# Side-chain replacements in a minibinder against a Knr4/Smi1-like domain

The surface covered by the binder on its target, a Knr4/Smi1-like domain-containing protein from Bacillales, was formed mostly by loops and strands. It combined a patch of aromatic and other nonpolar side chains with an acidic loop and several outlying carboxylates.

Target sequence: MKFSIMKDNTSLQFTPIKNDEVEQVEGELGIVFPKELKLFLTEIGYGSFVGEEELDENCVLSPASIRDFRFRQGFFDAYPNYDVENKIIFFIGWESVPFSIELTDGEQNAVYDNEKKIANSLEEFLLKIIEDPEYFQRD

Starting minibinder, 65 residues: SQERRNEFVRAWFARYGVEVRFESTPRETTITLEAPGLSVVVTVPATSAARRAALRELKRLVRAR

Predicted complex (target, then binder):
């Protein structure tokens, strides 16, 4: 499968998400998750690339955390209200900076830092993070 | 931008009841944490790498409380 090579990476400890849980959060948000994101969450899951806490650095958010960020509730209730048009926040990078993925129906979904496209697909974004956790921390 | 990053950092620490202030010169960045029972000042070179390393260690300190 598309992300299976990432599953064999020994530095990753991710928790796969059942399809039903993804669909429940889609219903709560009133959106359909991008195909790449839904596939990643069900095949690989959520977790941190640095192996510490989920919400600190370089982590893919669980569906519940994606919902909580969108609604600014739970852990994210004090986070700034930076609305992202046609995107959802799915990833917390370095220094707690959130990244978003576009809500398009394509086979590839671009990843953004605010308004700046930083990858043309989720796969591209994640591979760069795995190869160099600090890749996107450069200007 | 750094201003945007500062806002997210402040939100993270606020979740733990800690206030964060940033002061920058061309040469140095000073990060100040304040909370009941906590007062920490760290000054590092004004580079992205030094700032990131300092924030990572400060997050560890706050979480260990």
């Amino acid at each position: 499968m598309k992300f299976s090579i990432m599953k064999d990476n020994t530095s990753l400890q991710f928790t796969p998400i059942k399809n039903d849980e993804v669909e429940q959060v889609e219903g709560e948000l009133g959106i359909v998750f991008p195909k790449e994101l839904k596939l990643f969450l069900t095949e690989i899951g959520y977790g941190s690339f640095v192996g510490e806490e989920e919400l600190d650095e370089n982590c893919v958010l669980s569906p519940a955390s994606i919902r909580d960020f969108r609604f600014r509730q739970g852990f994210f209730d004090a986070y700034p209200n930076y609305d992202v048009e046609n995107k959802i926040i799915f990833f917390i990078g370095w220094e707690s900076v959130p990244f978003s993925i576009e809500l398009t129906d394509g086979e590839q979904n671009a990843v953004y830092d605010n308004e700046k496209k930083i990858a043309n697909s989720l796969e591209e974004f994640l591979l760069k993070i795995i190869e160099d956790p600090e890749y996107f921390q450069r200007d | 931008s750094q201003e945007r990053r500062n806002e997210f950092v402040r939100a993270w620490f606020a979740r733990y009841g800690v206030e964060v202030r940033f002061e920058s010169t061309p040469r140095e960045t000073t990060i100040t944490l304040e909370a009941p029972g906590l007062s920490v000042v760290v000054t590092v070179p004004a580079t992205s790498a030094a700032r990131r390393a300092a924030l990572r260690e400060l997050k560890r300190l706050v979480r260990a409380r």

All structures and effects on binding described here were computed, not measured.

The starting binder met the target with two helices. On the first, F8 lay among target Y79, P80, Y82, S96 and P98, while W12 touched target F75 and S96 and hydrogen-bonded to target D56. The second presented arginines to the target's acidic residues. Each candidate was made by replacing binder residues in the best design so far and was compared with that design.

## F8R, W12F and Y16F

The candidate carrying F8R, W12F and Y16F underperformed the starting design in silico. It could not be placed reliably on the target, so its contacts were unknown. These first-helix replacements put a charge at a largely nonpolar site and removed the indole that had bonded to target D56, but their effects could not be separated.

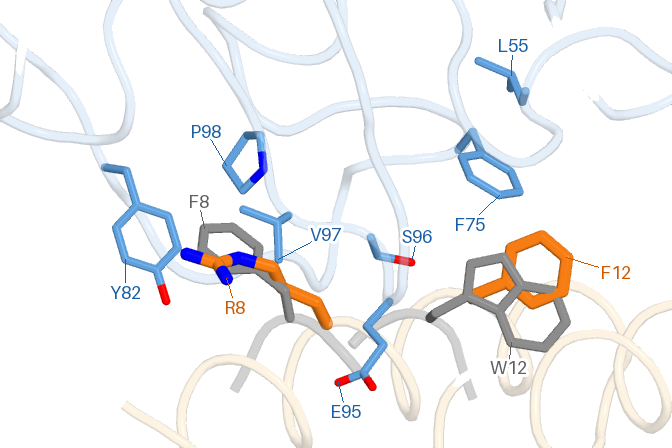
F8R and W12F near target F75, Y82, S96 and P98, with old side chains in gray, new ones in orange and target residues in blue. In every panel, a dashed line is a polar contact in that particular model; only those that persist from model to model count as bonds in the text.

## R5I

R5I left predicted binding essentially unchanged and was not kept. Isoleucine preserved this first-helix position's contact with target V97 and also reached target E95, while binder R51 ceased to lie against that glutamate. A nonpolar side chain apparently served as well as arginine in this design.

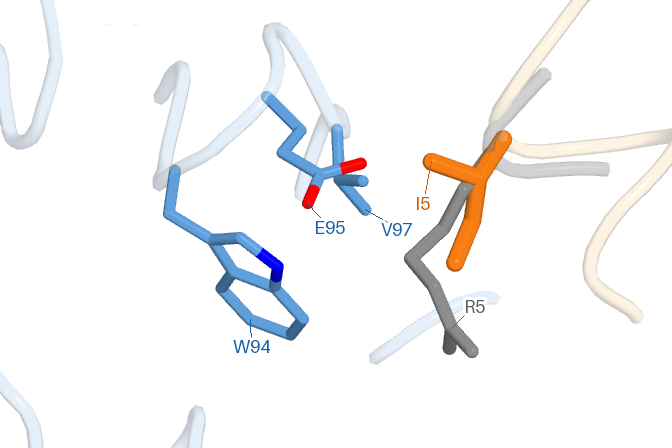
R5I beside target W94, E95 and V97.

## R15M, R56Y and R63D

Together, R15M, R56Y and R63D were computed to be strongly unfavorable. Binder R15 had rested on target F75, and on the second helix R56 and R63 had formed salt bridges with target E57 and D56, respectively. No dependable complex emerged, but removing positive charges and adding a carboxylate beside the acidic loop plausibly contributed.

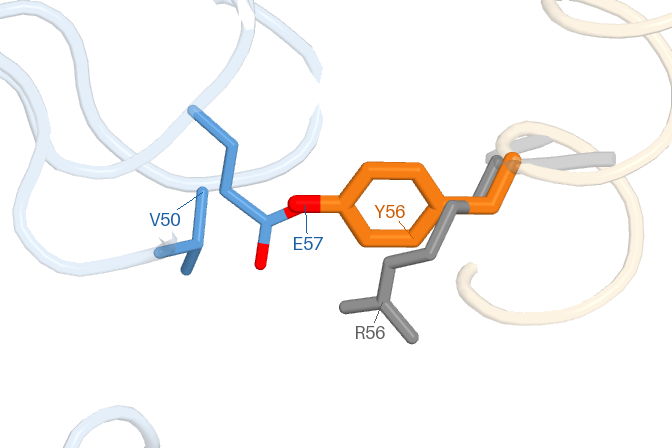
R56Y near target V50 and E57, with the candidate laid onto the earlier design's pose.

## R5D

With R5D, the binder performed about as well in silico as the starting design, which was retained. Aspartate still touched target V97, although its charge sat close to that of target E95. Tolerance of a charge reversal suggested that position 5 contributed little at this stage.

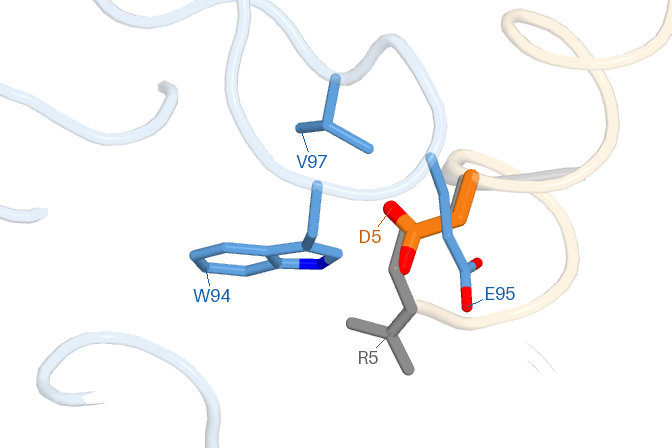
R5D beside target W94, E95 and V97.

## F8E

The F8E candidate was predicted to bind more weakly. Phenylalanine had nestled among the target's tyrosine and proline rings, and with glutamate the binding arrangement became uncertain. A carboxylate is costly to remove from water and probably could not stand in for the ring's broad nonpolar face.

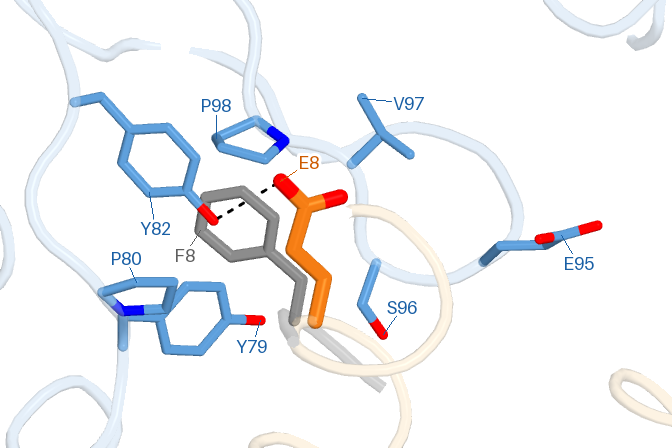
F8E among target Y79, P80, Y82, S96 and P98.

## E7V

E7V was computed to be neutral and was not carried forward. On the first helix, a hydrogen bond to target Y82 gave way to nonpolar contact with target P80. Either the bond was worth little or the new contact offset its loss.

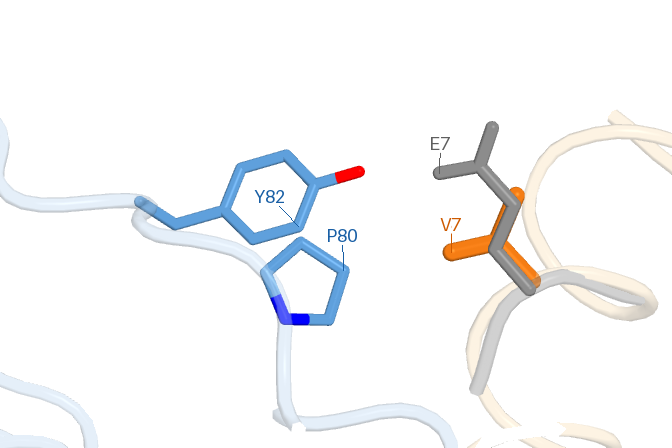
E7V next to target P80 and Y82.

## R63Y

R63Y outperformed the starting design in silico, giving a new best design so far. Near the end of the second helix, arginine had touched target E53 and paired with target D56. Tyrosine instead lay against target E54 and L55 and hydrogen-bonded to E54. Binder W12 also gained contact with target L55 and D56 and a hydrogen bond to the target E54 backbone, although binder R52 lost one to target Q137. A ring tipped with a hydroxyl may have suited both the nonpolar and polar parts of this loop.

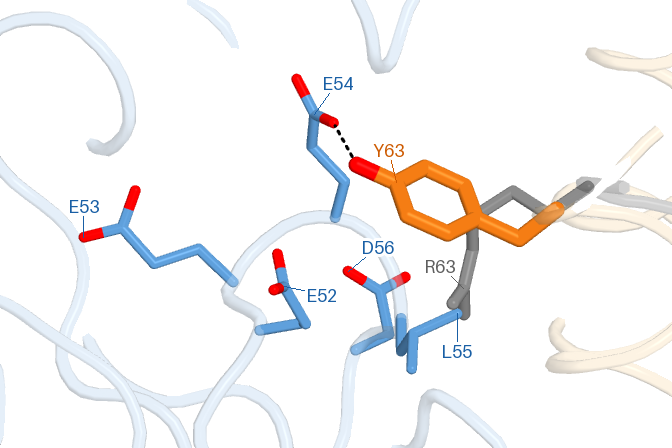
R63Y against target residues E52 to D56.

## R51K

Added to the R63Y design, R51K made no appreciable difference to predicted binding and was set aside. Arginine had formed a salt bridge from the second helix to target E95, which lysine scarcely reached. The bridge that binder R5 now made to target D139 also disappeared, as did the packing of binder R52 against target E134, suggesting that these interactions were dispensable here.

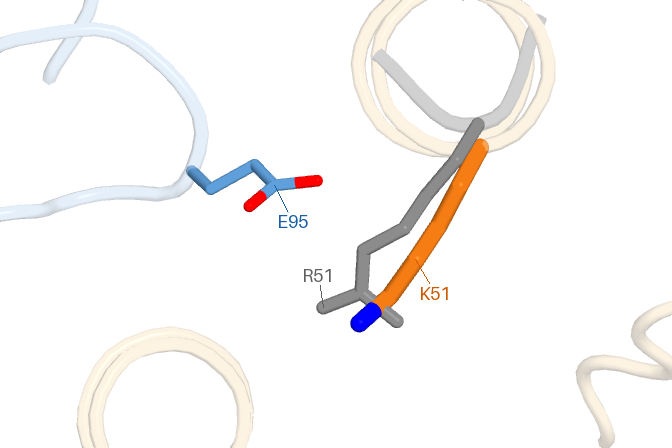
R51K beside target E95.

## R15G

The R15G candidate roughly matched the best design so far in silico and was not adopted. Removing the side chain nearly abolished this position's contact with target F75, and binder R5 lost its bridge to target D139. The arginine at position 15 therefore seemed to add little.

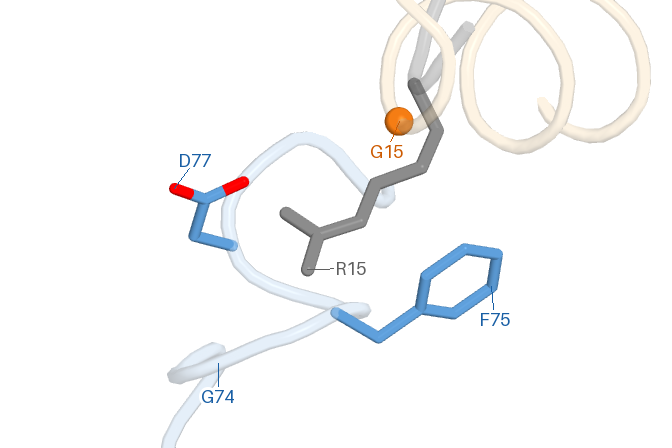
R15G near target G74, F75 and D77.

## S48N, R51I and R52I

A candidate combining S48N, R51I and R52I on the second helix was predicted to bind much more weakly. Asparagine kept the hydrogen bond to target D139 and added one to the target Q137 backbone. The isoleucines, however, gave up the salt bridges to target E95 and E134, even though I52 still lay against target W94. Binder R5, R56 and R60 also lost contacts. Loss of positive charge facing an acidic surface was a likely cause, though none of these replacements was tested alone.

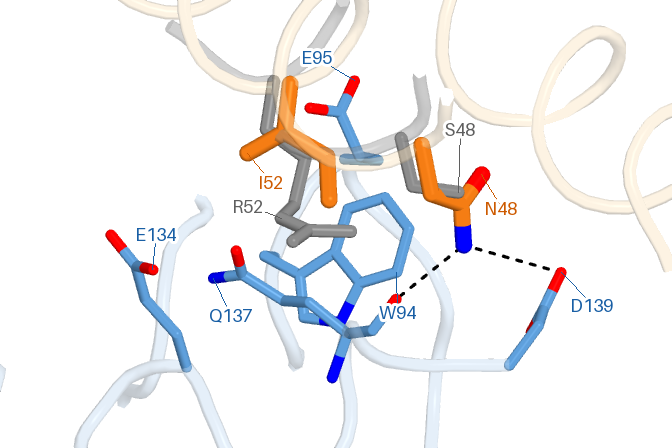
R52I and S48N with target W94, E95, E134, Q137 and D139.

## F8R

On its own, F8R underperformed the R63Y design by a wide margin in silico. The phenylalanine's contacts with target Y79, P80, Y82, S96 and P98 gave way to a complex too uncertain to interpret. Since glutamate had also been unfavorable, the site appeared to need a nonpolar group and to reject charge of either sign.

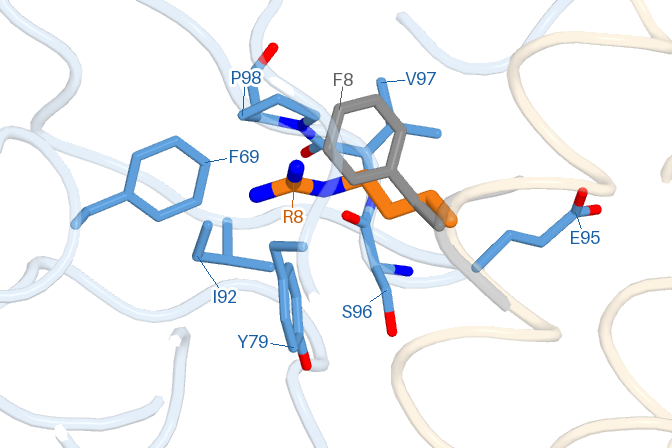
F8R near target Y79, S96, V97 and P98, with the candidate superimposed on the earlier design's pose.

## R15A, E57R and Y63R

The combination of R15A, E57R and Y63R was computed to be unfavorable. Alanine still touched target F75, and binder position 57 made no persistent contact before or after. Arginine at 63 formed a salt bridge with target E53 but gave up the tyrosine's hold on target E54 and L55, and binder W12 lost contacts with those same residues. This largely undid the gains of R63Y, making the reversion the likeliest cause.

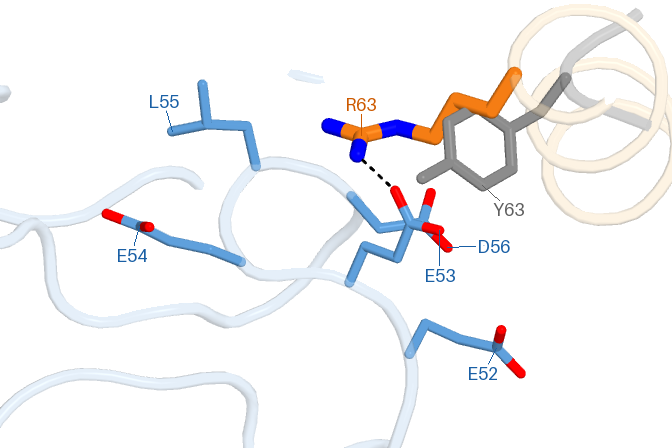
Y63R alongside target residues E52 to D56.

## R15P, L55G and Y63F

With R15P, L55G and Y63F, predicted binding was far weaker, and no trustworthy placement was found. Proline and glycine can both destabilize helices. In addition, glycine removed the binder leucine that had touched target E95, and phenylalanine lacked the hydroxyl for bonding to target E54. Any of these changes could have contributed.

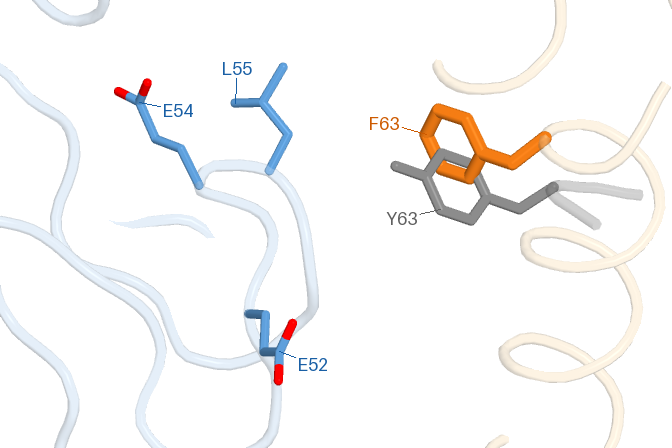
Y63F near target E52, E54 and L55.

## Y16L, R52H and L55R

The candidate bearing Y16L, R52H and L55R greatly underperformed in silico. Binder Y16 had only grazed the target, whereas R52 had lain on target W94 and paired with target E134, and binder L55 had touched target E95. Disruption of these second-helix contacts was plausible, but the new geometry was too uncertain to confirm it.

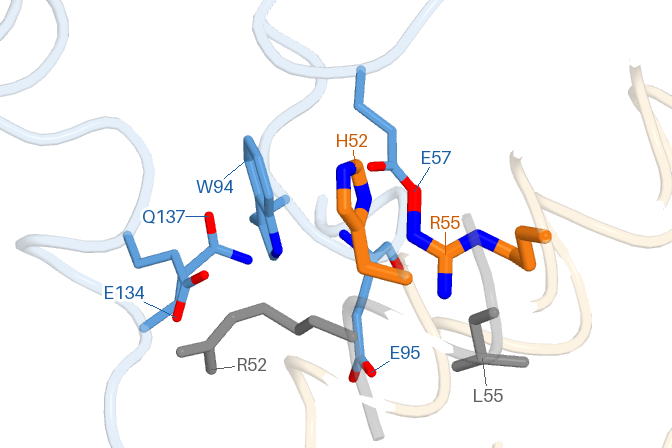
R52H and L55R with target E57, W94, E95, E134 and Q137.

## V9N

V9N weakened predicted binding. Like valine, asparagine touched target E95 from the first helix, and it added a hydrogen bond to that residue. Elsewhere, binder R56 no longer rested against target E57, nor binder Y63 against target L55. The new bond may not have repaid the cost of desolvating an amide and disturbing the fit.

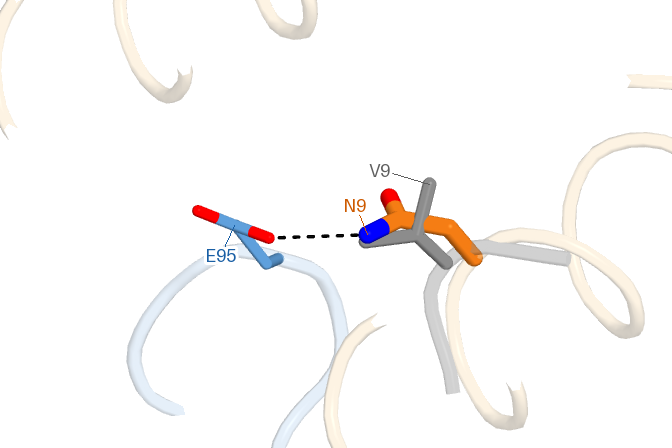
V9N beside target E95.

## R5F, R15Y and Y16E

Introducing R5F, R15Y and Y16E was computed to be highly unfavorable. Phenylalanine could not reproduce the links from binder R5 to target D139 and the target Q137 backbone, and glutamate at 16 brought negative charge to a position near target E54 and F75. Without a reliable complex, both explanations remained tentative, as did any role for tyrosine at 15.

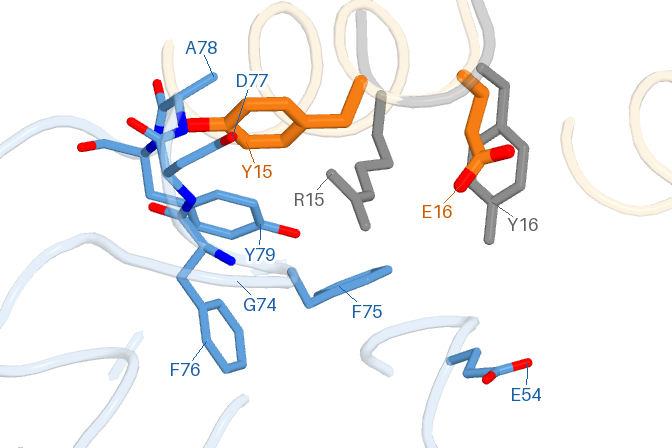
R15Y and Y16E near target E54, F75 and Y79, with the candidate overlaid on the earlier design's pose.

## R15G, Y16T and E57R

The candidate with R15G, Y16T and E57R was predicted to bind far more tightly and became the best design so far. Threonine settled against target F75, which tyrosine had only brushed, while G15 hardly touched it and binder R57 made no lasting target contact. Binder A11, W12 and K59 gained contacts with target A78, S96 and E57, respectively, although W12 lost interactions with target E54 and D56, and binder R52 its packing against target E134.

Smaller side chains at 15 and 16 may have let the first helix sit closer, and E57R may have improved long-range attraction to the acidic target. R15G alone had been neutral, so the gain appeared to require at least one of the other replacements.

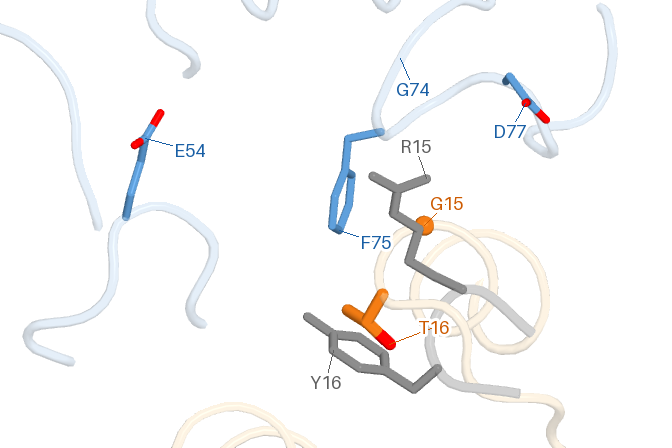
R15G and Y16T near target E54, G74, F75 and D77.

## T16Y, A35G and Y63R

Applied together, T16Y, A35G and Y63R underperformed the best design so far in silico. Tyrosine at 16 kept contact with target F75, and position 35, in a binder strand, had no stable target contact in either form. Arginine at 63 exchanged a hydrogen bond to the backbone of target L55 for one to that of E54, and paired with target E53. The result agreed with a preference for tyrosine at 63, but the contacts alone did not explain it.

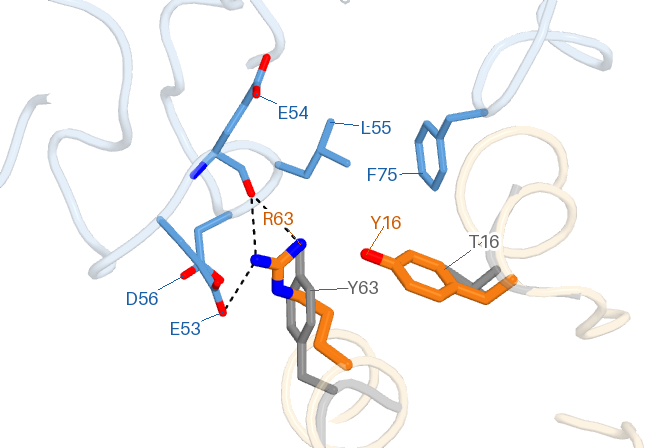
Y63R and T16Y with target E53, E54, L55, D56 and F75.

## R5H

The R5H candidate was predicted to bind more weakly. Histidine kept contact with target V97 and reached target W94, but made a hydrogen bond to target E95 where arginine had formed a salt bridge. Binder R52 gained a bond to target Q137, while binder R56 lost contact with target W94 and binder K59 its bridge to target E57. Because isoleucine and aspartate had been tolerated in the starting design, the value of arginine here probably depended on the surrounding interface.

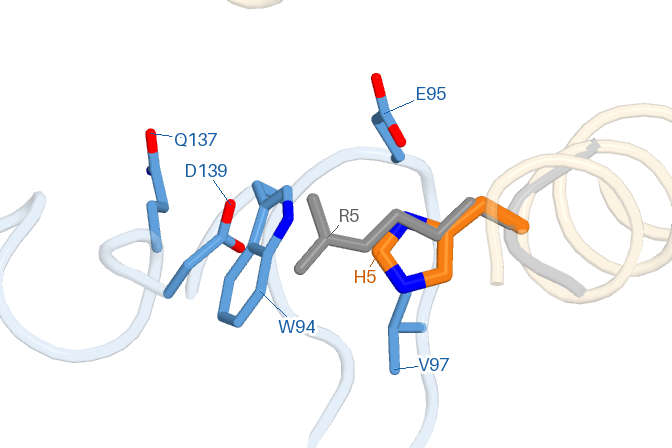
R5H among target W94, E95, V97, Q137 and D139.

## The design carrying R15G, Y16T, E57R and R63Y

The best design overall carried R15G, Y16T, E57R and R63Y. It was modelled with a confident interface and predicted to bind far more tightly than the starting design.

Final sequence: SQERRNEFVRAWFAGTGVEVRFESTPRETTITLEAPGLSVVVTVPATSAARRAALRRLKRLVYAR

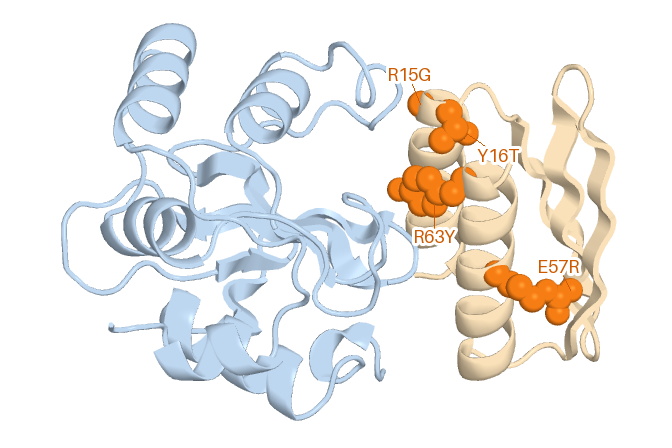
The whole final complex, with the target in pale blue, the binder in pale orange and side chains that differ from the start as orange spheres.

On the first helix, the predictions favored a nonpolar face: F8 among target Y79, P80, Y82 and P98, W12 against target L55 and F75, and valine over asparagine at 9. Small residues at 15 and 16, near target F75, were favored in combination with arginine at binder position 57. Position 7 tolerated valine, whereas arginine was preferred to histidine at 5 once it paired with target E95.

On the second helix, the predictions favored tyrosine over arginine at 63, against the target's acidic loop, with basic residues at 52, 56 and 59 facing target E134, D56 and E57. Support for those basic residues came only from modelled contacts and combined replacements, and lysine was acceptable at 51. The changes computed to be worth avoiding were a charge at position 8, combinations that stripped positive charge from the second helix and, less certainly, replacement of the binder's L55.